# A helical minibinder on RNA polymerase subunit H

The starting design is a 94-residue helical minibinder that lies across helices, strands and loops of DNA-directed RNA polymerase subunit H from Candidatus Micrarchaeota. Every structure here, and every verdict on whether a change helps, harms or spares binding, is computed rather than measured.

Target sequence: MLVPEMKVLSDAEKTKVLSKYRINEHQLPKMYSKDPAAVALKATAGNLIKVERNDGTGKYTTYRIVVE

Starting binder: SLEEKAKELREYLEKLIKLLRKGKIKEKDKEEVDFLGMKVIASAGNLIEELEKNGRYKDAMEVARRRENIADAPARDLLREAEEFLKLVRKIEQ

Predicted starting complex, target first:
């Protein structure tokens, strides 16, 4: 699948992810709140977006931070 | 420092590449691949900031592009993207 699965994380899920990786949100690639993907997800600034890609080689998950 | 940030990124890239060279991402390895991928992305963010502070804007743009490629890669492309990113980081360290 070339198009990834995207999910807006709850604040609790966001906290768990940042703690798990020992990172802070400013280190992450951004998604702007006006981007079509963010609008479609109804994501707002401060939300963390889970991005999962799956193909025959395996599954690979990353995260993006929504900013204004 | 710039040297410390580049070293951190390079070391995560090296670990990620070693793991991905085993072939398909097996279920037992998914957690470590995701971890190393996220550490590459995060440490690249730190390197971008440091490069910008040092006026090295072209290098910062190149690192940003490679970070996006890692973040957007399907699993089948991740090894190639990590190898290209490592080449860039080594060039920046020179």
């Amino acid at each position: 699948m070339l198009v990834p699965e995207m999910k807006v994380l709850s604040d609790a899920e966001k906290t768990k992810v940042l703690s798990k990786y020992r990172i802070n949100e400013h280190q992450l690639p951004k998604m702007y709140s006006k981007d079509p993907a963010a609008v479609a997800l109804k994501a707002t600034a401060g939300n963390l977006i889970k991005v999962e890609r799956n193909d025959g080689t395996g599954k690979y998950t990353t995260y993006r931070i929504v900013v204004e | 420092s710039l040297e410390e940030k580049a070293k951190e990124l390079r070391e995560y890239l090296e670990k990620l590449i070693k793991l991905l060279r085993k072939g398909k991402i097996k279920e037992k390895d998914k957690e470590e691949v995701d971890f190393l991928g996220m550490k590459v992305i995060a440490s690249a963010g730190n390197l971008i900031e440091e490069l910008e502070k040092n006026g090295r804007y072209k290098d910062a743009m190149e690192v940003a592009r490679r970070r996006e490629n890692i973040a957007d890669a399907p699993a089948r492309d991740l090894l190639r993207e990590a190898e290209e990113f490592l080449k860039l980081v080594r060039k920046i360290e020179q």

The binder's second helix sets F35, M38, I41 and A42 against a largely hydrophobic surface that includes target Y21, I23, P29 and Y63. Its third helix makes backbone hydrogen bonds to the target's strands and brings acidic side chains to target R53 and R64. Its fourth meets the loop around target D55.

Each round alters the template, meaning the best design so far. Residues belong to the binder unless marked as the target's.

## The third helix and its surroundings

Round 1 combines K24E, E68Q and L78A. In the template, K24 rests on target T57, E68 forms a salt bridge with target R64, and L78 leans on target Y60. Predicted affinity holds steady, and the template stays. None of the new residues keeps a stable contact, which suggests that the old interactions are dispensable, although new ones, including a hydrogen bond from D34 to target Y21, may compensate.

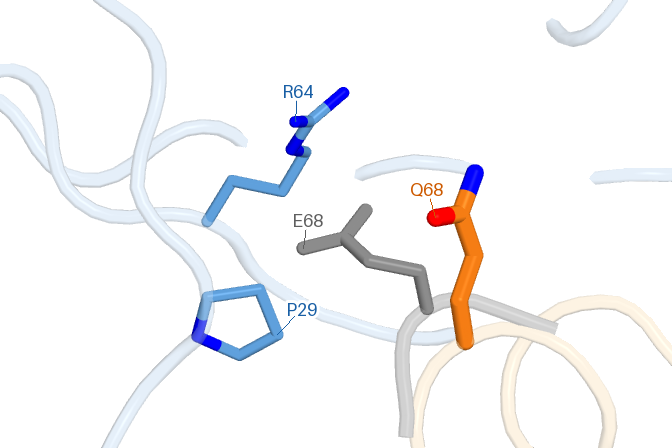
E68Q near target P29 and R64, with the old side chain in gray, the new in orange and target residues in blue. These views use one predicted model apiece and draw its polar contacts as dashes; the description keeps to bonds found in a majority of the models.

Round 2 makes R67M and L78S, replacing an arginine that bonds to the backbone of target Q27 and touches target P29, and the leucine on target Y60. Predicted affinity falls steeply. M67 lies against target L28 and P29, while S78 has no lasting partner. Since shortening L78 was tolerated before, the likelier cause is methionine's inability to donate arginine's hydrogen bond.

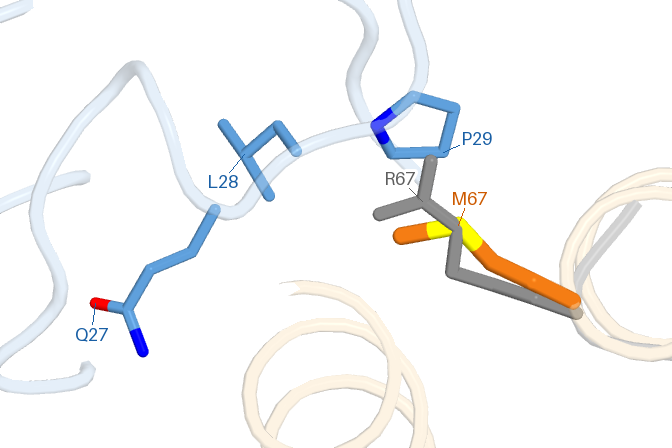
R67M beside target Q27, L28 and P29.

In round 3, I25V and A71R alter residues whose backbones bond to target T57 and T62, respectively. The variant underperforms badly in silico. V25 loses contact, and R71 touches target T62 but carries its positive charge close to target R64. Repulsion and crowding at a close backbone approach are plausible causes.

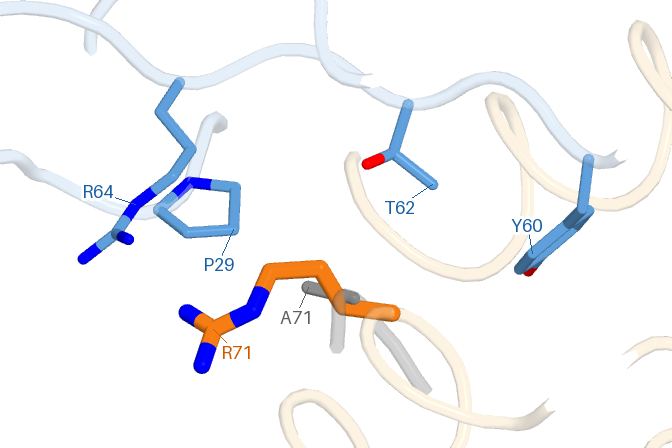
A71R among target P29, Y60, T62 and R64.

Round 4 pairs V33I with E68Y. V33 only grazes target Y60, while E68 pairs with target R64. A large fall in predicted affinity follows. I33 makes no stable contact, and Y68 scarcely reaches the arginine. Round 1 gave up the same salt bridge harmlessly, so added bulk at either position is the more likely problem.

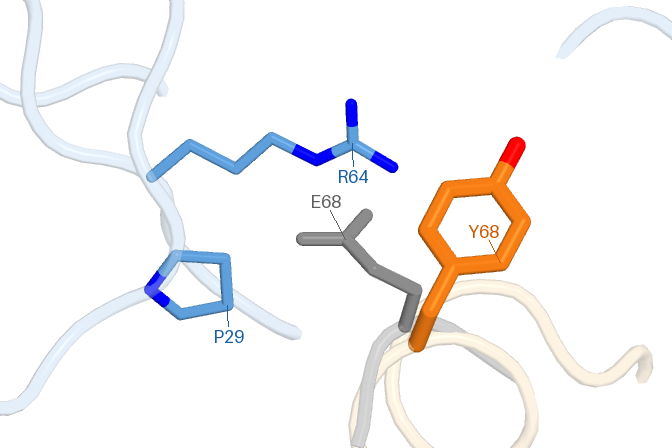
E68Y next to target P29 and R64.

## The second helix and the flanking loops

Round 5 introduces F35Y, M38Y and A42S. F35 sits against target Y21, M38 against target Y21, T62 and Y63, and A42 against target I23 and Q27. Predicted affinity drops sharply. The binder can no longer be placed reliably, so there are no contacts to interpret. Adding hydroxyl groups and a rigid ring to this nonpolar face may spoil its fit.

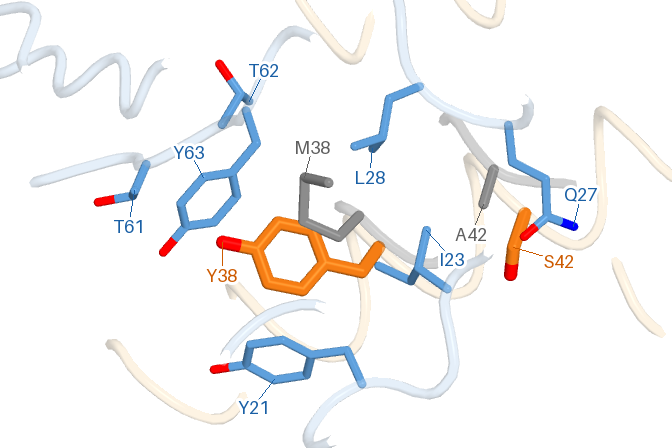
M38Y and A42S with target Y21, I23, Q27, T62 and Y63.

Round 6 tries K24R and K30L. K24 touches target T57, and K30 lies along target K59 while hydrogen-bonding to target T61. The variant matches the template in silico and is not kept. R24 has no settled contact and L30 merely brushes target K59, so neither lysine appears essential.

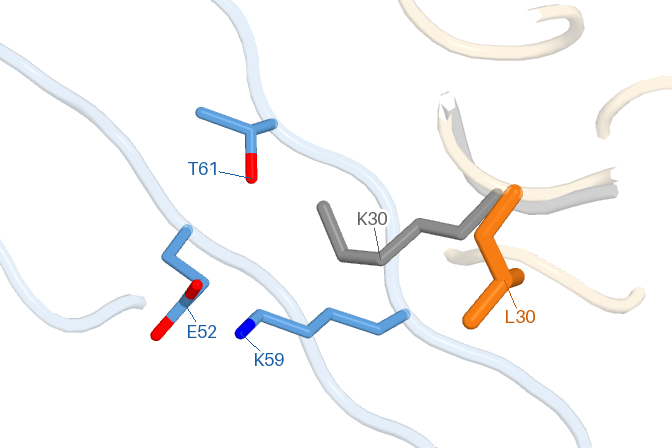
K30L near target E52, K59 and T61.

Round 7 brings K39R and P74I. K39 bonds to the backbone of target Y21, near the like charge of target R22, and P74 skims target R53 and D55. Predicted affinity rises, and this design becomes the template. R39 bonds to the backbones of target Y21 and R22, while I74 settles against target R53 and D55. Nearby, V33 and A73 now engage target Y60. Arginine's extra hydrogen-bond donors, a better seated loop, or both could account for the gain.

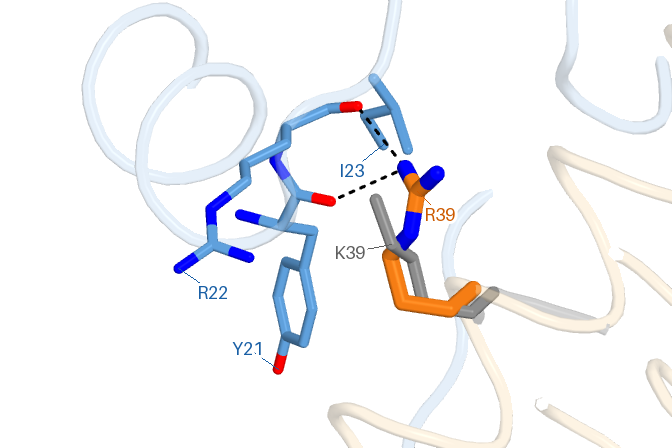
K39R alongside target Y21, R22 and I23.

Round 8 applies E31D, A73R and R76K. E31 forms a salt bridge with target K20, A73 touches target Y60, and R76 holds target D55 through hydrogen bonds, packing and a salt bridge. The result underperforms in silico. D31 and K76 both lose their partners, while R73 stays on target Y60. Conserving charge does not conserve reach or geometry, which may explain the fall, though bulk at position 73 could also contribute.

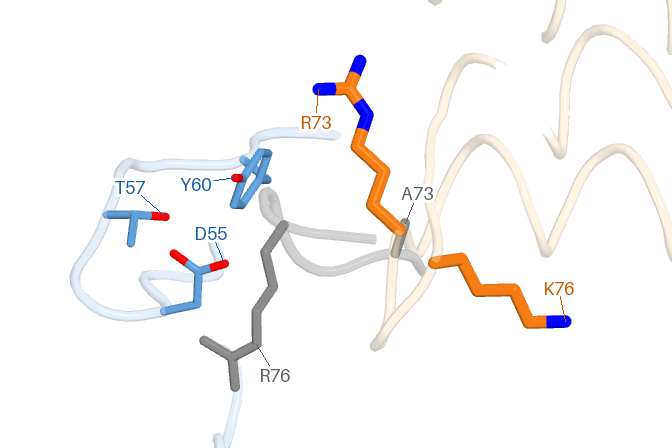
A73R and R76K with target D55, T57 and Y60.

In round 9 the changes are D34N, A42G and A73R. D34 bonds to the backbone of target T61, A42 fits against target I23 and Q27, and A73 meets target Y60. Predicted affinity falls a long way. N34 keeps its bond and adds one to target Y21, G42 trades packing for a backbone bond to target Q27, and R73 disengages. Losing alanine's methyl group and helix preference at position 42 is one plausible cost, but the other changes may share the blame.

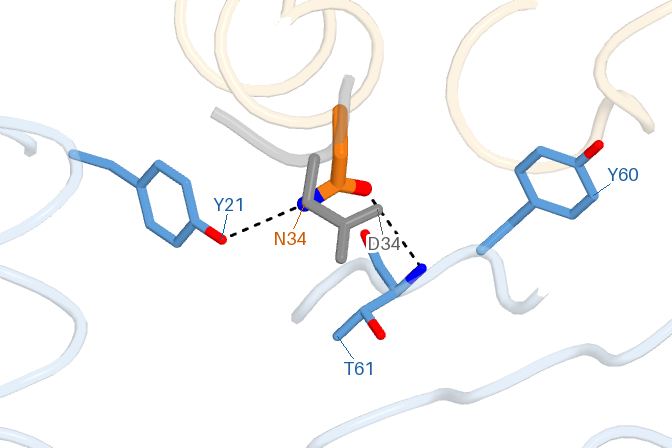
D34N amid target Y21, Y60 and T61.

Round 10 combines F35Y, G45A and N46D. F35 rests on target Y21, G45 hardly reaches target Q27, and N46 hydrogen-bonds to that same glutamine. This variant outperforms the template in silico and replaces it. Y35 keeps its packing and adds a hydrogen bond to target R22, A45 presses on target Q27, and D46 preserves the bond there. The added contacts and a helix steadied by alanine may all help. F35Y also appeared in round 5, so suspicion for that loss shifts toward M38Y and A42S.

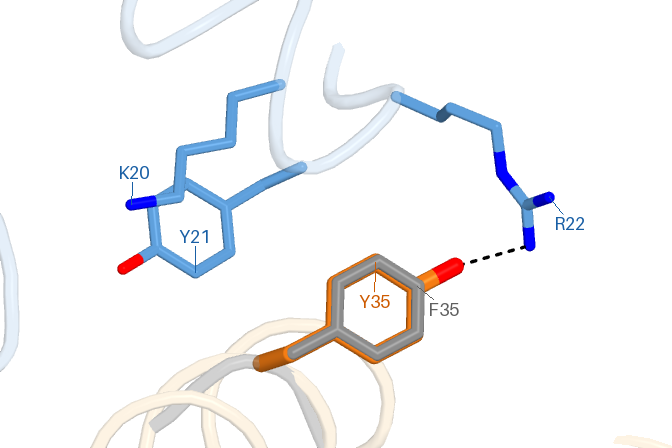
F35Y beside target K20, Y21 and R22.

## The polar rim and the adjoining core

The template now carries K39R, P74I, F35Y, G45A and N46D. Round 11 adds K24E, K30E and E49I. K24 touches target T57, K30 contacts target K59 and T61 and forms a salt bridge with target E52, and E49 grazes target H26. Predicted affinity is essentially unchanged, so the template stands. E30 bonds to the backbone of target K59, while E24 and I49 find no regular partner. Tolerance of charge reversal suggests that these lysines contribute little.

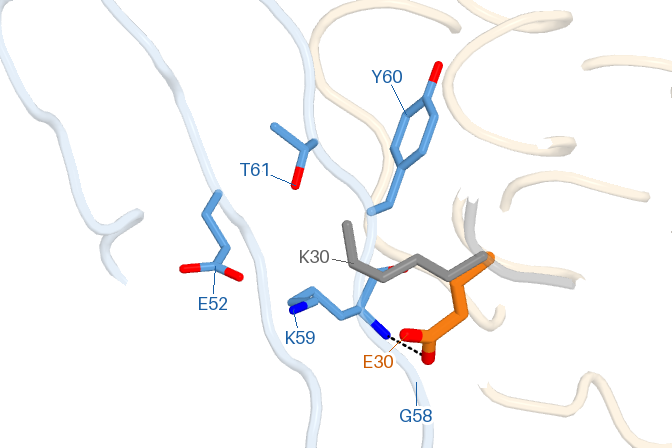
K30E with target E52, K59 and T61.

Round 12 tests K30N, at the lysine that meets target E52, K59 and T61, and A42V, at the alanine on target I23 and Q27. The variant ties in silico and is set aside. N30 only just reaches target K59, and V42 keeps both of alanine's partners. There seems to be room at position 42 for a slightly larger nonpolar group.

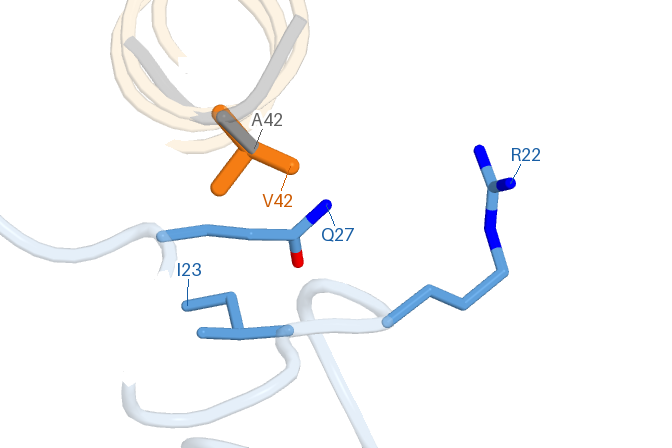
A42V near target R22, I23 and Q27.

Round 13 makes K30M, E31Q and R76Y, at residues that form salt bridges with target E52, K20 and D55, respectively. Predicted affinity stays level, and the template remains. All these bridges vanish, though Y76 retains its backbone bond to target D55. Ion pairs at a rim often yield little because water competes for them. The loss in round 8 may therefore owe more to that backbone bond, absent there, or to A73R.

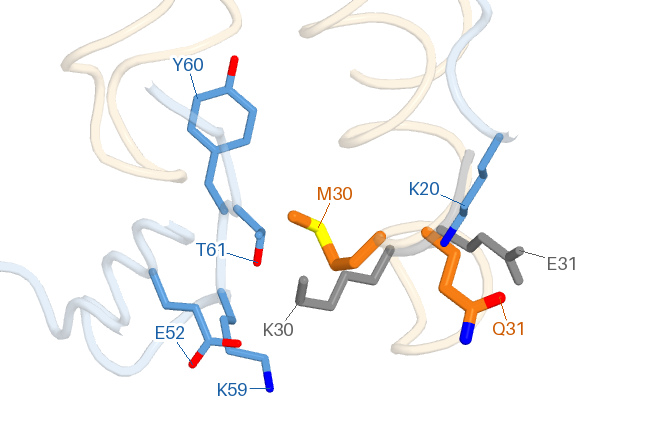
K30M and E31Q with target K20, E52, K59 and Y60.

Round 14 consists of R39K, A45K and R90K. R39 bonds to the backbones of target Y21 and R22, A45 touches target Q27, and R90 has no stable contact. The design performs on a par with the template in silico and is not adopted. K39 reaches both backbones, K45 still lies on target Q27, and K90 remains free. Lysine appears sufficient at position 39 here, hinting that P74I mattered in round 7 without proving it.

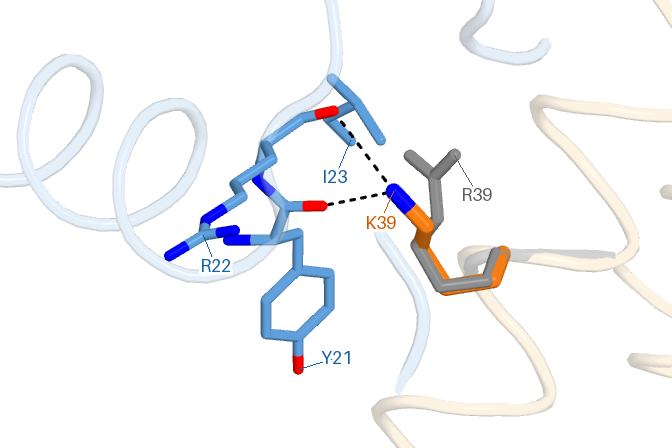
R39K next to target Y21, R22 and I23.

In round 15, Y12Q, K24E and A75V are made together. Y12 hydrogen-bonds to target R22, K24 rests on target T57, and A75 touches target G58 while its backbone bonds to target D55. Predicted affinity neither rises nor falls appreciably, leaving the template in place. Q12 and E24 lose contact, whereas V75 keeps alanine's interactions and extends to target K59 and Y60. These effects may be small or may cancel.

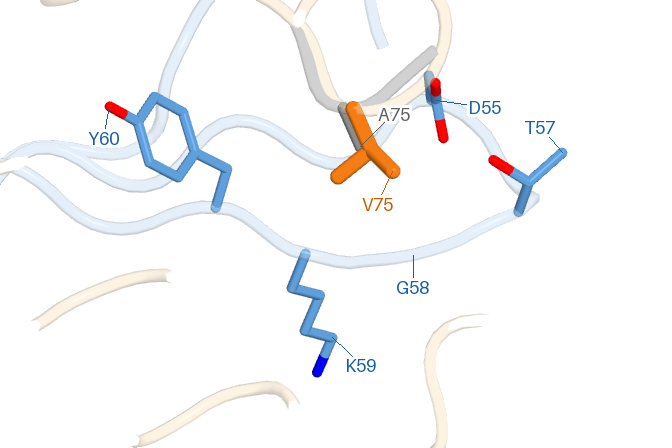
A75V among target D55, G58, K59 and Y60.

## Around the target's tyrosines

Round 16 introduces K30R, M38V and R76H. K30 engages target E52, K59 and T61, M38 nestles among target Y21, T62 and Y63, and R76 pairs with target D55. The outcome in silico is a draw, and the template is retained. R30 keeps lysine's partners, H76 keeps the backbone bond, and V38 contacts target Y21, I23 and Y63. Position 38 apparently accepts a smaller aliphatic group, whereas the tyrosine of round 5 may have been too large.

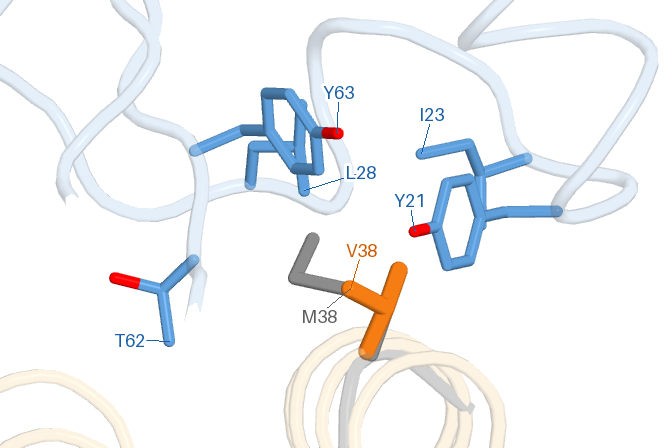
M38V with target Y21, I23, T62 and Y63.

Round 17 tries E31F, V33T and L78F. E31 pairs with target K20, while V33 and L78 both lean on target Y60. Predicted affinity falls heavily. F31 still touches target K20 and F78 still meets target Y60, but T33 loses contact. The salt bridge was dispensable earlier, so a polar group at position 33 or poorly fitting rings are likelier causes. Both designs that replace V33 fare badly, though neither isolates it.

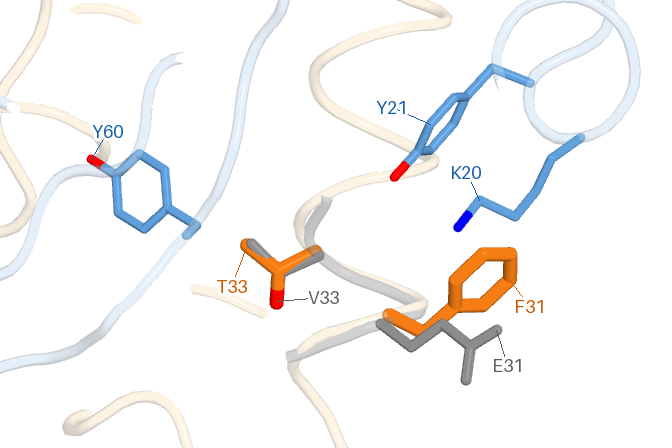
E31F and V33T near target K20, Y21 and Y60.

Round 18 pairs K24P with Y35M. K24 touches target T57, and Y35 lies on target Y21 while bonding to target R22. Predicted affinity is preserved, and the template stays. P24 brushes target T57, and M35 keeps the packing without the hydrogen bond. Covering target Y21 thus seems to be the main job of position 35.

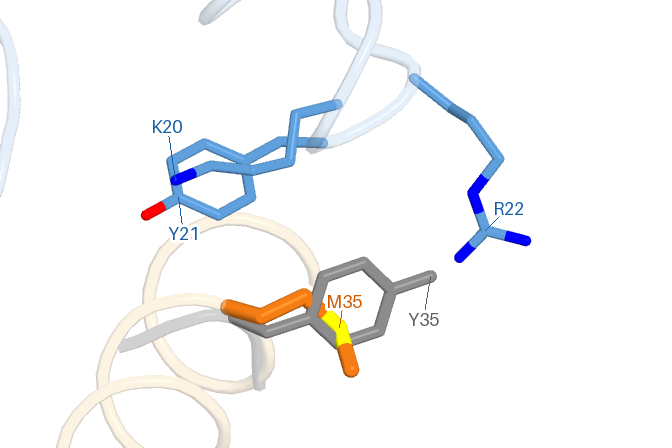
Y35M beside target K20, Y21 and R22.

## The interface as a whole

The best design comes from round 10. It carries F35Y, K39R, G45A, N46D and P74I, far outperforms the starting design in silico, and has a confidently predicted interface.

Final binder: SLEEKAKELREYLEKLIKLLRKGKIKEKDKEEVDYLGMRVIASAADLIEELEKNGRYKDAMEVARRRENIADAIARDLLREAEEFLKLVRKIEQ

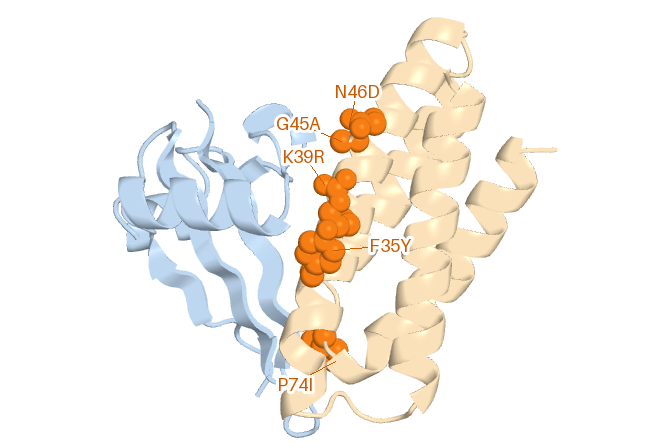
The final complex, with the target in pale blue, the binder in pale orange and side chains that differ from the start as orange spheres.

The predictions favor a binder that covers target Y21, I23, P29 and Y63 with well-sized, mostly nonpolar side chains: tyrosine or methionine at position 35, methionine or valine at 38, isoleucine at 41, and alanine or valine at 42. Around this core, they favor arginine or lysine at 39 to bond with the target backbone, A45 and D46 beside target Q27, and I74 against target R53 and D55.

The best models also retain hydrogen bonds from D34 and R67 to the target backbone, the compact V33 and A73 on target Y60, and a small A71 whose backbone approaches the strands. D72, never varied, pairs with target R53 and R64. Positions 24 and 30 accept diverse side chains, and position 76 appears tolerant while its backbone bond survives.

Because changes came in groups, the warnings are inferences. The predictions argue against a large ring at 38 or 68, glycine or serine at 42, arginine at 71 or 73, and replacing V33 or R67. Overall, they favor close fit and hydrogen bonds involving the backbone over salt bridges at the rim.